Side-chain replacements in a minibinder against alkylmercury lyase

The target was alkylmercury lyase from Intrasporangiaceae, possibly a single domain of it.

Target sequence: MNVELLVIPQCPGLDEAARLLRTALNDIGLAQTPFTVEVIDTDERARSRGFAGSPAFVVDGVDLFASAEAAGSMACRVYSTPDGLRNVPAVRDLRQALKEQAAKAAGSDRGHPRSHRPRGV

Starting minibinder sequence: GPPRKPKVEVFDEKGKLLASLEFTDGNPVEVSPFKPSSDKEQILTLVLKDEKGKELSKPVTMPFTLENMDKLLDKINKLVDEFEKALNQ

Predicted structure:
Amino acid sequence: MNVELLVIPQCPGLDEAARLLRTALNDIGLAQTPFTVEVIDTDERARSRGFAGSPAFVVDGVDLFASAEAAGSMACRVYSTPDGLRNVPAVRDLRQALKEQAAKAAGSDRGHPRSHRPRGV
Amino acid sequence: GPPRKPKVEVFDEKGKLLASLEFTDGNPVEVSPFKPSSDKEQILTLVLKDEKGKELSKPVTMPFTLENMDKLLDKINKLVDEFEKALNQ
């Protein structure tokens, strides 16, 4: 499970986003899972990464909060939270998104034989 | 009563609408990524309106860069909070 925090230079939400990500990983039993921080400093790099805005939370190449409308430019993310508009998600939403993505990774590793057709039950 | 749907419109110095941020009963709706028109400091104008487009308060200006996005969001949240507080009295 490859966890990345993508930001633009001097993103004001970086420190809080990093704290939230560490907290959320610990809360779901992934205390040993590291994450990296990547700085997206050009629109070209934003496009090549499918970057939807800073900060972005990416697991195994999937942005946990992006829609199919990722702009691929240096931009700010706006998160809707119970406390209003924020530049980081609510920690409960981050935990849920991480759990869902971790379950997909575990299932693809060993939960289903890929050489057999799935049963329709 | 029916839900209240104020919005905050954000304009650049040339009067171009950069964003329209809608709230329902004080809660924000989902928003797309926000990209300002420049990476340089610019003066933004924030306008609180009702759902019919009537201005609900005097426009507010603030300096903005990508580095102070949290301050822009705080200002928007405060505008909506003050409006919601006034309605509940």

Every structure described here, and every gain, loss or lack of change, is a computational estimate and was not measured.

The first design replaced binder glutamate 67 with leucine and leucine 73 with phenylalanine, and the modelled interaction became much weaker. Glu67 had rested against target Gln10, and Leu73 against target Val78, Leu85, Arg86 and Asn87. The altered binder could not be placed reliably, so its contacts offered no explanation, and neither replacement could be singled out. The starting sequence remained the baseline.

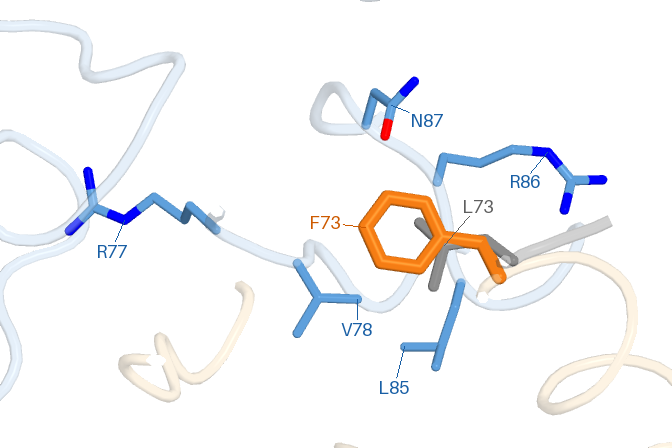
Leucine 73 to phenylalanine near target Val78, Leu85, Arg86 and Asn87, with the old side chain gray, the new one orange and target residues blue. In every panel, a dashed line is a polar contact in that particular model; the discussion ignores those that don't recur across predictions.

Changing proline 28 to leucine together with leucine 73 to tyrosine weakened the modelled interaction. In a binder loop, Pro28 had made a backbone hydrogen bond to target Ser80 and packed against Ser80, Gly84 and Leu85, whereas Leu28 met Val78 and Leu85. Tyr73 kept the leucine's partners and hydrogen-bonded to the backbone of target Arg77. The binder shifted, and the new bond apparently did not offset the disruption.

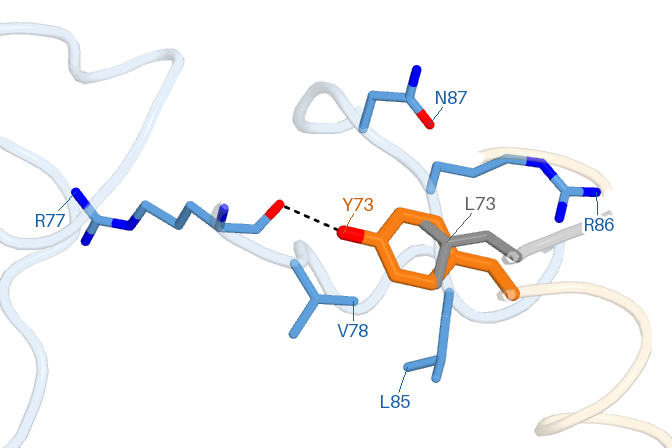
Leucine 73 to tyrosine, with target Arg77, Val78, Leu85, Arg86 and Asn87.

With valine 31 changed to glutamine, the modelled interaction grew stronger. This loop valine had packed against target Val78, while the glutamine only grazed Val78, Ser80 and Leu85. Elsewhere, binder Lys35 gained contact with target Ser73. A longer, polar side chain may have suited the edge of this hydrophobic patch, but such light contacts did not clearly account for the gain. The Gln31 design became the baseline.

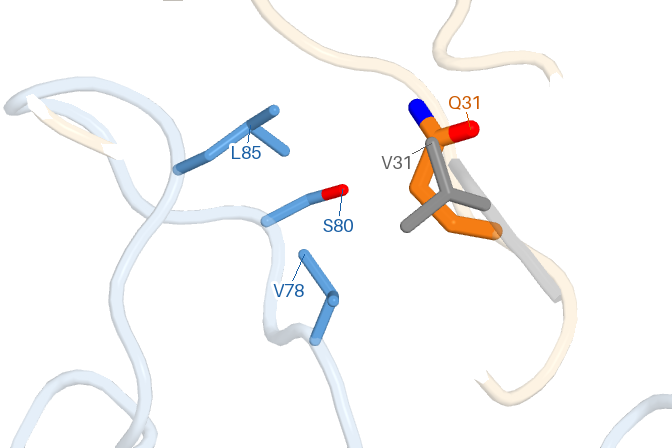
Valine 31 to glutamine, with target Val78, Ser80 and Leu85.

Phenylalanine 23 to histidine, combined with lysine 35 to leucine, left the modelled interaction about as strong as the baseline's. Phe23 had packed on target Leu85; the polar histidine ring also reached Gly84 and hydrogen-bonded to Ser80 and the Thr81 backbone. Leu35 exchanged the lysine's hydrogen bond with target Ser73 for packing on Met74. The binder moved and its Pro28 lost its packing, so gains and losses may have cancelled.

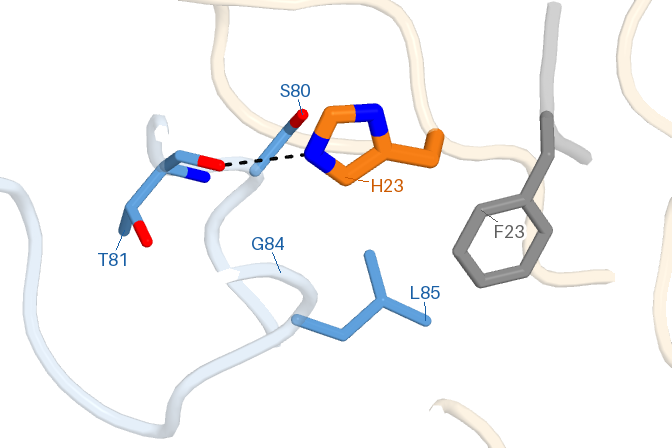
Phenylalanine 23 to histidine, with target Ser80, Thr81, Gly84 and Leu85.

Replacing glutamate 22 with glycine made little difference to the modelled interaction. The glutamate, in the binder's second strand, had no consistent partner on the target, and the glycine merely brushed target Leu85. This side chain seemed to contribute little to the interface, and the baseline was retained.

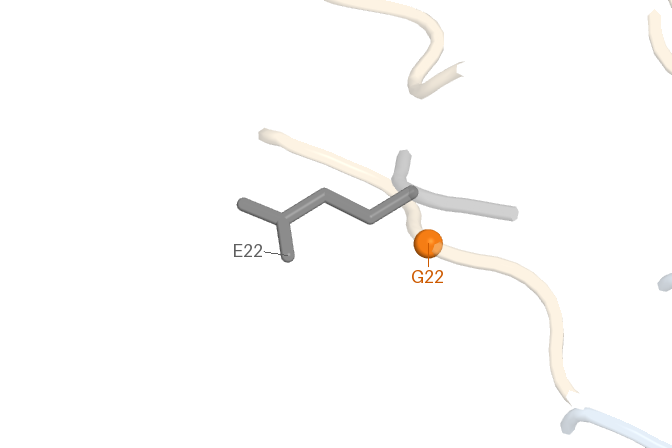
Glutamate 22 to glycine, with no target residue close enough to be drawn.

The next design paired glutamine 31 to glutamate with leucine 73 to phenylalanine, and its modelled interaction was far weaker. Glu31 only skimmed target Arg77, without forming a salt bridge. Phe73 met the same target residues as the leucine, but nearby binder Asn77 lost its packing on target Leu85. The larger ring may have crowded its neighbour on the helix, although the new charge at position 31 could also have been responsible.

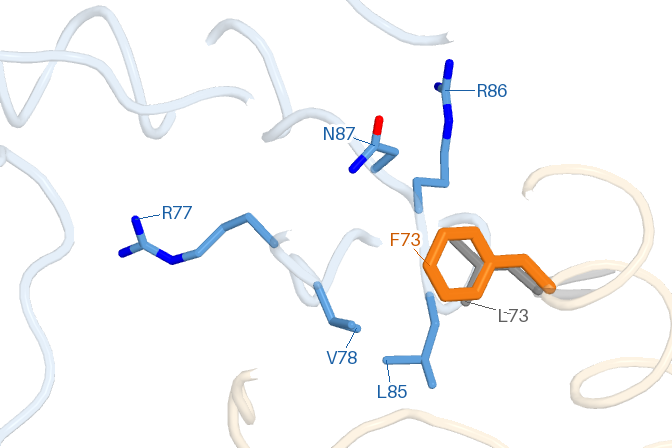
Leucine 73 to phenylalanine, with target Arg77, Val78, Leu85, Arg86 and Asn87.

The modelled interaction was essentially unchanged when serine 37 became threonine. Neither residue made lasting contact with the target from this loop position, so the added methyl group had nothing there to pack against. Binder Pro36 gained contact with target Cys76, while binder Lys35 lost its packing on target Ser73.

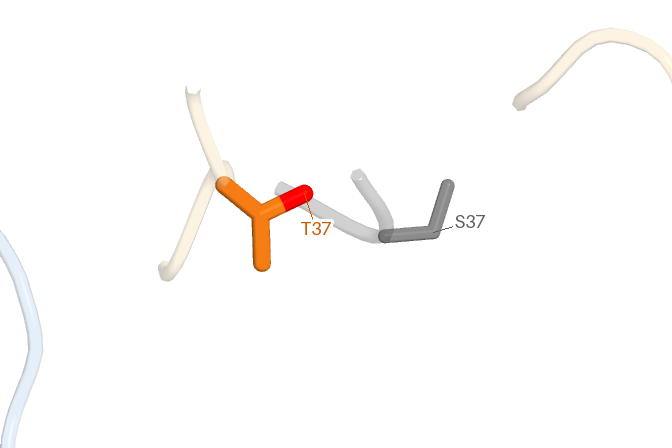
Serine 37 to threonine, with the old binder laid onto the new pose and no target residue within drawing range.

Lysine 75 to glutamate gave a weaker modelled interaction. Neither side chain at this position in the binder helix engaged the target steadily. Among small changes elsewhere, binder Pro28 and Lys35 lost their packing on target Gly84 and Ser73, respectively. The charge reversal may have acted through the helix or through longer-range electrostatics, but direct contacts did not explain the result.

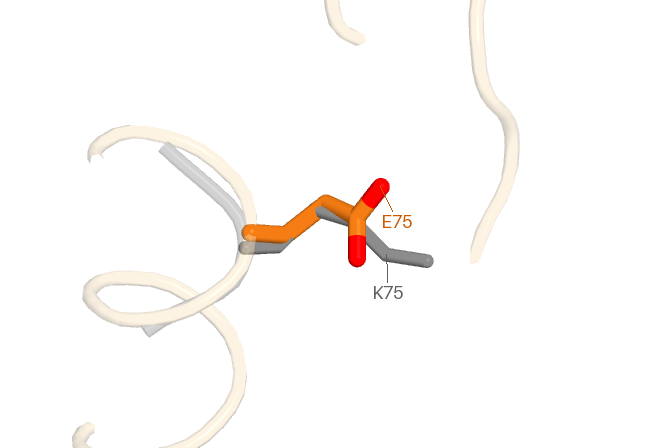
Lysine 75 to glutamate, with no target residue near enough to show.

When valine 29 was replaced with asparagine and asparagine 77 with leucine, the modelled interaction weakened sharply. The backbone of Val29 had hydrogen-bonded to target Ser80, which Asn29 scarcely reached. Binder Asn77 had packed on target Gly84 and Leu85 and hydrogen-bonded to the Leu85 backbone. Leucine, similar in size but without an amide, made only slight contact with Gly84. Either lost bond could have mattered, and the Gln31 design stayed the baseline.

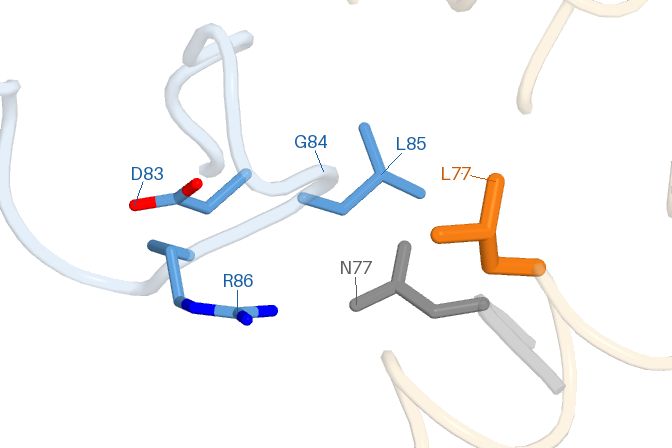
Asparagine 77 to leucine, with target Asp83, Gly84, Leu85 and Arg86.

Changing leucine 66 to isoleucine had no appreciable effect on the modelled interaction. The leucine, in a loop just before the binder helix, had lain against target Ile8, and the isoleucine touched both Ile8 and Cys76. The binder shifted, drawing its Pro28 away from target Gly84 and Leu85. Either branched hydrophobic residue appeared adequate here.

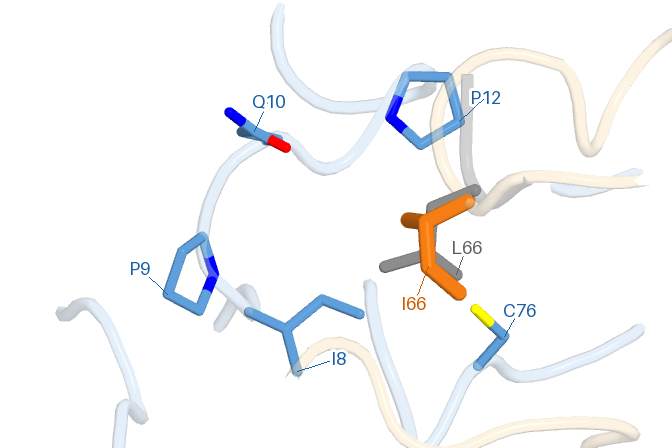
Leucine 66 to isoleucine, with target Ile8, Pro9, Gln10, Pro12 and Cys76.

Returning glutamine 31 to valine while changing lysine 35 to arginine made the modelled interaction weaker. Val31 lay only loosely against target Val78. Arg35 gave up the lysine's hydrogen bond and packing with target Ser73 and just grazed Met74 and Ala75. Keeping the positive charge thus did not preserve the contact, though the decline could not be assigned to arginine alone.

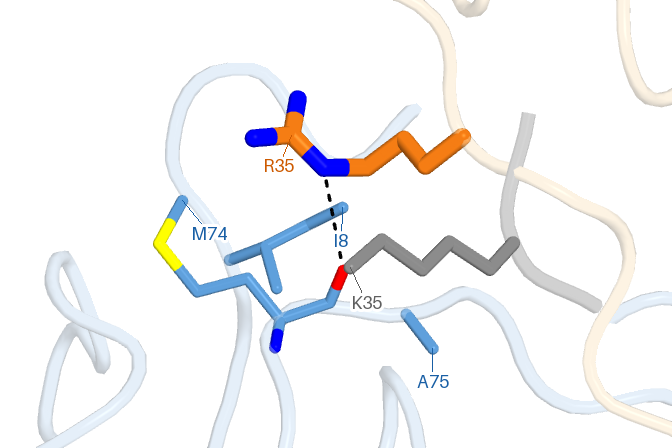
Lysine 35 to arginine near target Ile8, Met74 and Ala75, with the old binder laid onto the new pose.

Proline 6 to threonine, together with glutamine 31 to valine, produced a modelled interaction comparable to the baseline's. Position 6 had no regular target contact with either residue, and Val31 packed on target Val78 as it had at the start. Since glutamine was removed without a clear penalty, its earlier advantage may have been modest or dependent on context. Gln31 was nevertheless carried forward.

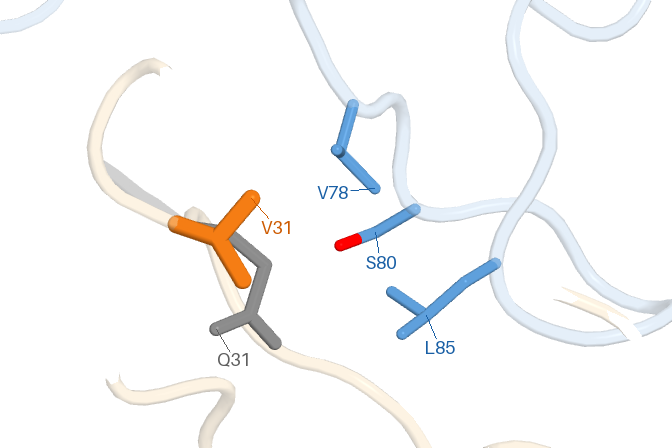
Glutamine 31 to valine, with target Val78, Ser80 and Leu85.

Replacing isoleucine 76 with phenylalanine and asparagine 77 with valine left the modelled interaction greatly weakened. In the baseline, Ile76 had lightly touched target Leu85, and Asn77 had hydrogen-bonded to that residue's backbone. No dependable arrangement of the complex emerged afterwards, so the added bulk and the missing amide could not be judged separately.

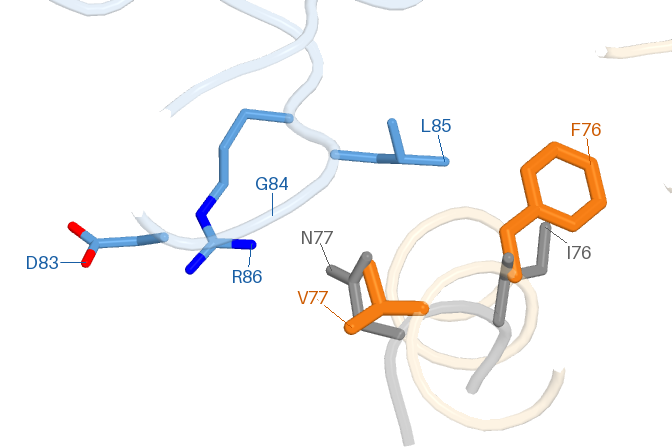
Isoleucine 76 to phenylalanine and asparagine 77 to valine, with target Asp83, Gly84, Leu85 and Arg86.

Asparagine 77 to valine on its own also made the modelled interaction much weaker. Valine still packed on target Leu85, but lost the hydrogen bond to its backbone and the contact with Gly84. This isolated replacement, consistent with the earlier design carrying Leu77, suggested that the target loop needed a polar partner for its backbone and that hydrophobic contact was no substitute.

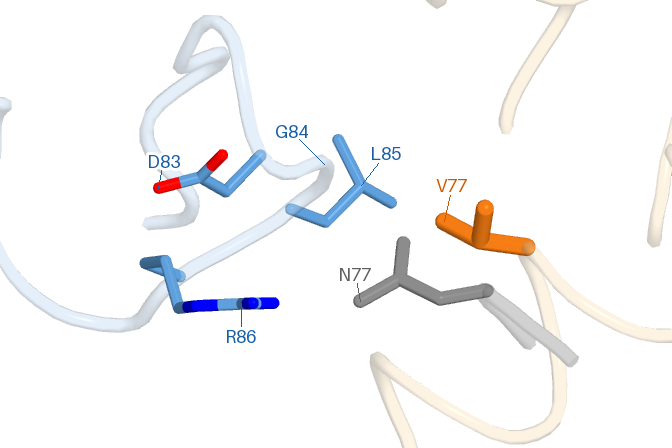
Asparagine 77 to valine, with target Asp83, Gly84, Leu85 and Arg86.

The modelled interaction lost strength when phenylalanine 34 was changed to lysine. From the binder's third strand, Phe34 had packed on target Cys76 and paired with it through a backbone hydrogen bond. Lys34 did neither and only brushed target Met74. The binder moved, and its Pro28 lost its packing. Because lysine has the same backbone groups, the aromatic ring had probably helped hold the strand in place.

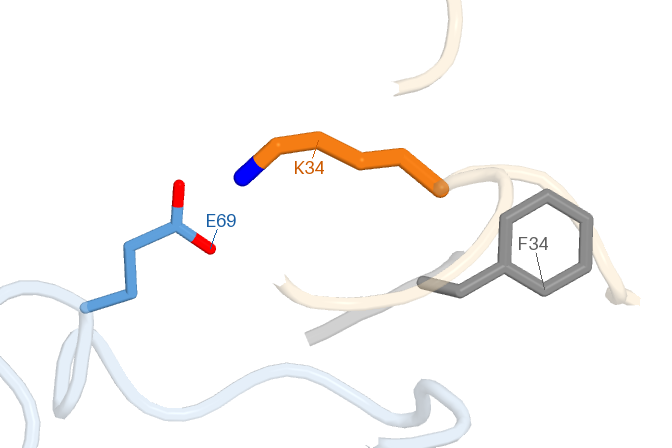
Phenylalanine 34 to lysine near target Glu69, with the old binder laid onto the new pose.

Aspartate 39 to asparagine, made alongside aspartate 70 to proline, strengthened the modelled interaction. Position 39 had no steady target contact before or after. Asp70 had likewise lacked a partner, but Pro70 packed against target Pro12. Proline is often accommodated near the start of a helix, and its ring offered a compact nonpolar surface, although the removal of two negative charges may also have helped. Both replacements entered the baseline.

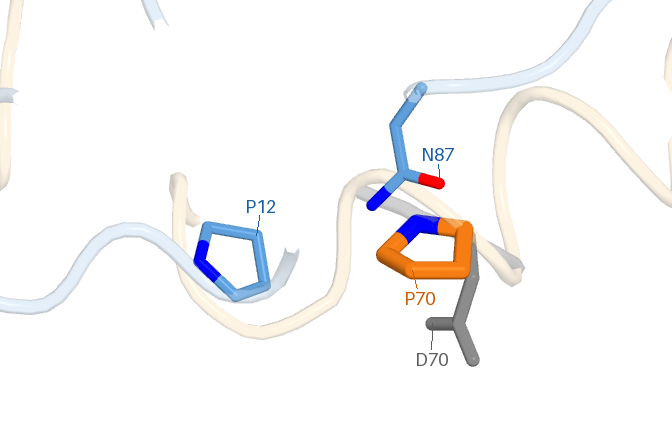
Aspartate 70 to proline, with target Pro12 and Asn87.

Changing proline 70 to serine then yielded a weaker modelled interaction. The serine lost the packing against target Pro12 and made only glancing contact with Asn87. As Asn39 was still present and serine is uncharged, the comparison supported a contribution from the proline itself, through its packing or its rigidity. Pro70 was kept.

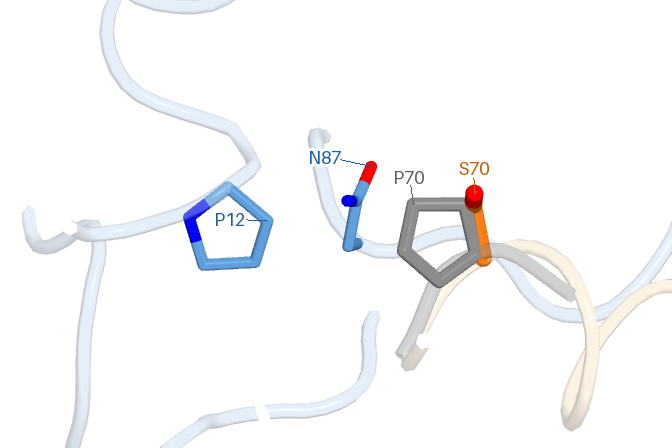
Proline 70 to serine, with target Pro12 and Asn87.

A design combining glutamate 30 to glycine with proline 33 to isoleucine had a stronger modelled interaction. Glu30 had hardly touched target Ser80, whereas Gly30 formed a backbone hydrogen bond to it. Pro33 had grazed target Glu69, while Ile33 packed on Ala52. Between them, binder Ser32 gained a backbone hydrogen bond with the backbone of target Val78. Glycine's flexibility and isoleucine's preference for strands may together have improved the pairing of the two chains, but their shares were not separated. This design became the baseline.

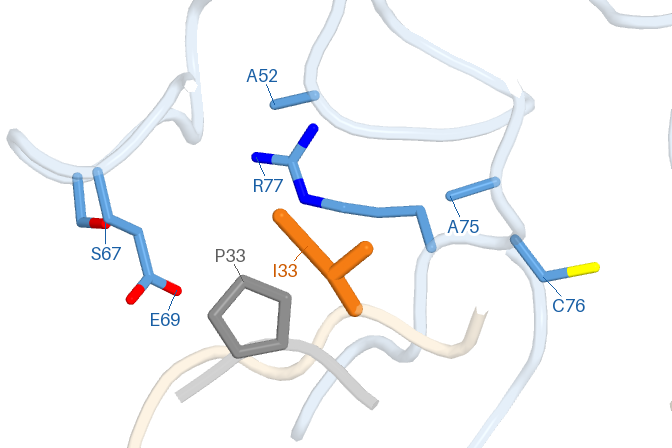
Proline 33 to isoleucine, with target Ala52, Ser67, Glu69, Ala75, Cys76 and Arg77.

Lysine 35 to serine left the modelled interaction at much the same strength. The lysine had formed a salt bridge with target Asp43 and packed on Ser73; the short serine only skirted Ser73 and Ala75. Binder Gln31 gained packing on target Phe65. The salt bridge appeared dispensable, perhaps because water competes well for such charges, and the baseline was unchanged.

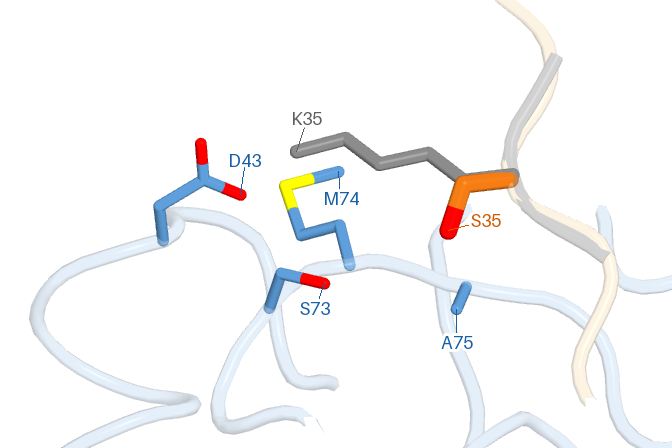
Lysine 35 to serine, with target Asp43, Ser73, Met74 and Ala75.

The best design overall carried glutamate 30 to glycine, valine 31 to glutamine, proline 33 to isoleucine, aspartate 39 to asparagine and aspartate 70 to proline. Its modelled interaction was far stronger than that of the starting binder, and its interface was predicted with confidence.

Final minibinder sequence: GPPRKPKVEVFDEKGKLLASLEFTDGNPVGQSIFKPSSNKEQILTLVLKDEKGKELSKPVTMPFTLENMPKLLDKINKLVDEFEKALNQ

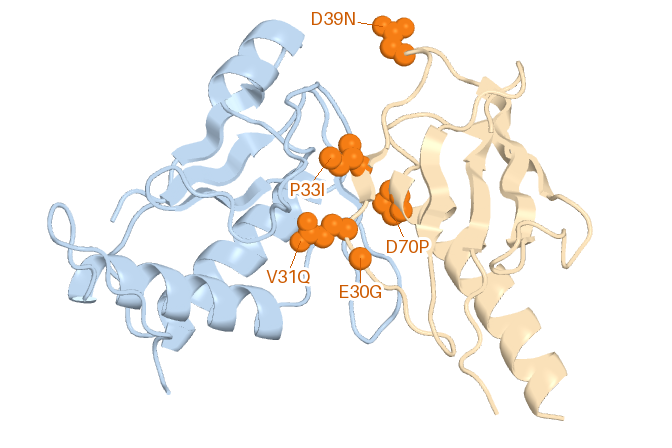
The final complex, with the target pale blue, the binder pale orange and side chains that differ from the start as orange spheres.

Taken together, the predictions favored a binder that paired its backbone with the target strand at Cys76 and Val78, through binder Phe34 and Ser32, and continued to target Ser80 through Gly30. Along this stretch they favored an aromatic ring at 34 and, as a pair, glycine at 30 with isoleucine at 33 against target Ala52. Gln31 ended up hydrogen-bonded to the backbones of target Phe65 and Ser67, though its advantage over valine was inconsistent.

Around target Leu85, the favored arrangement was a nonpolar cover of binder Leu21, Phe23, Pro28, Leu73 and Ile76, with the amide of Asn77 bonding to the target backbone. Near target Ile8 and Pro12, the predictions favored leucine or isoleucine at binder position 66 and proline at 70, while positions 22, 35 and 37 tolerated some change. They argued against hydrophobic replacements at 77, lysine at 34, serine at 70 and glutamate at 75. Aromatic residues at 73 were also disfavored, with less certainty because each was tried only alongside another replacement.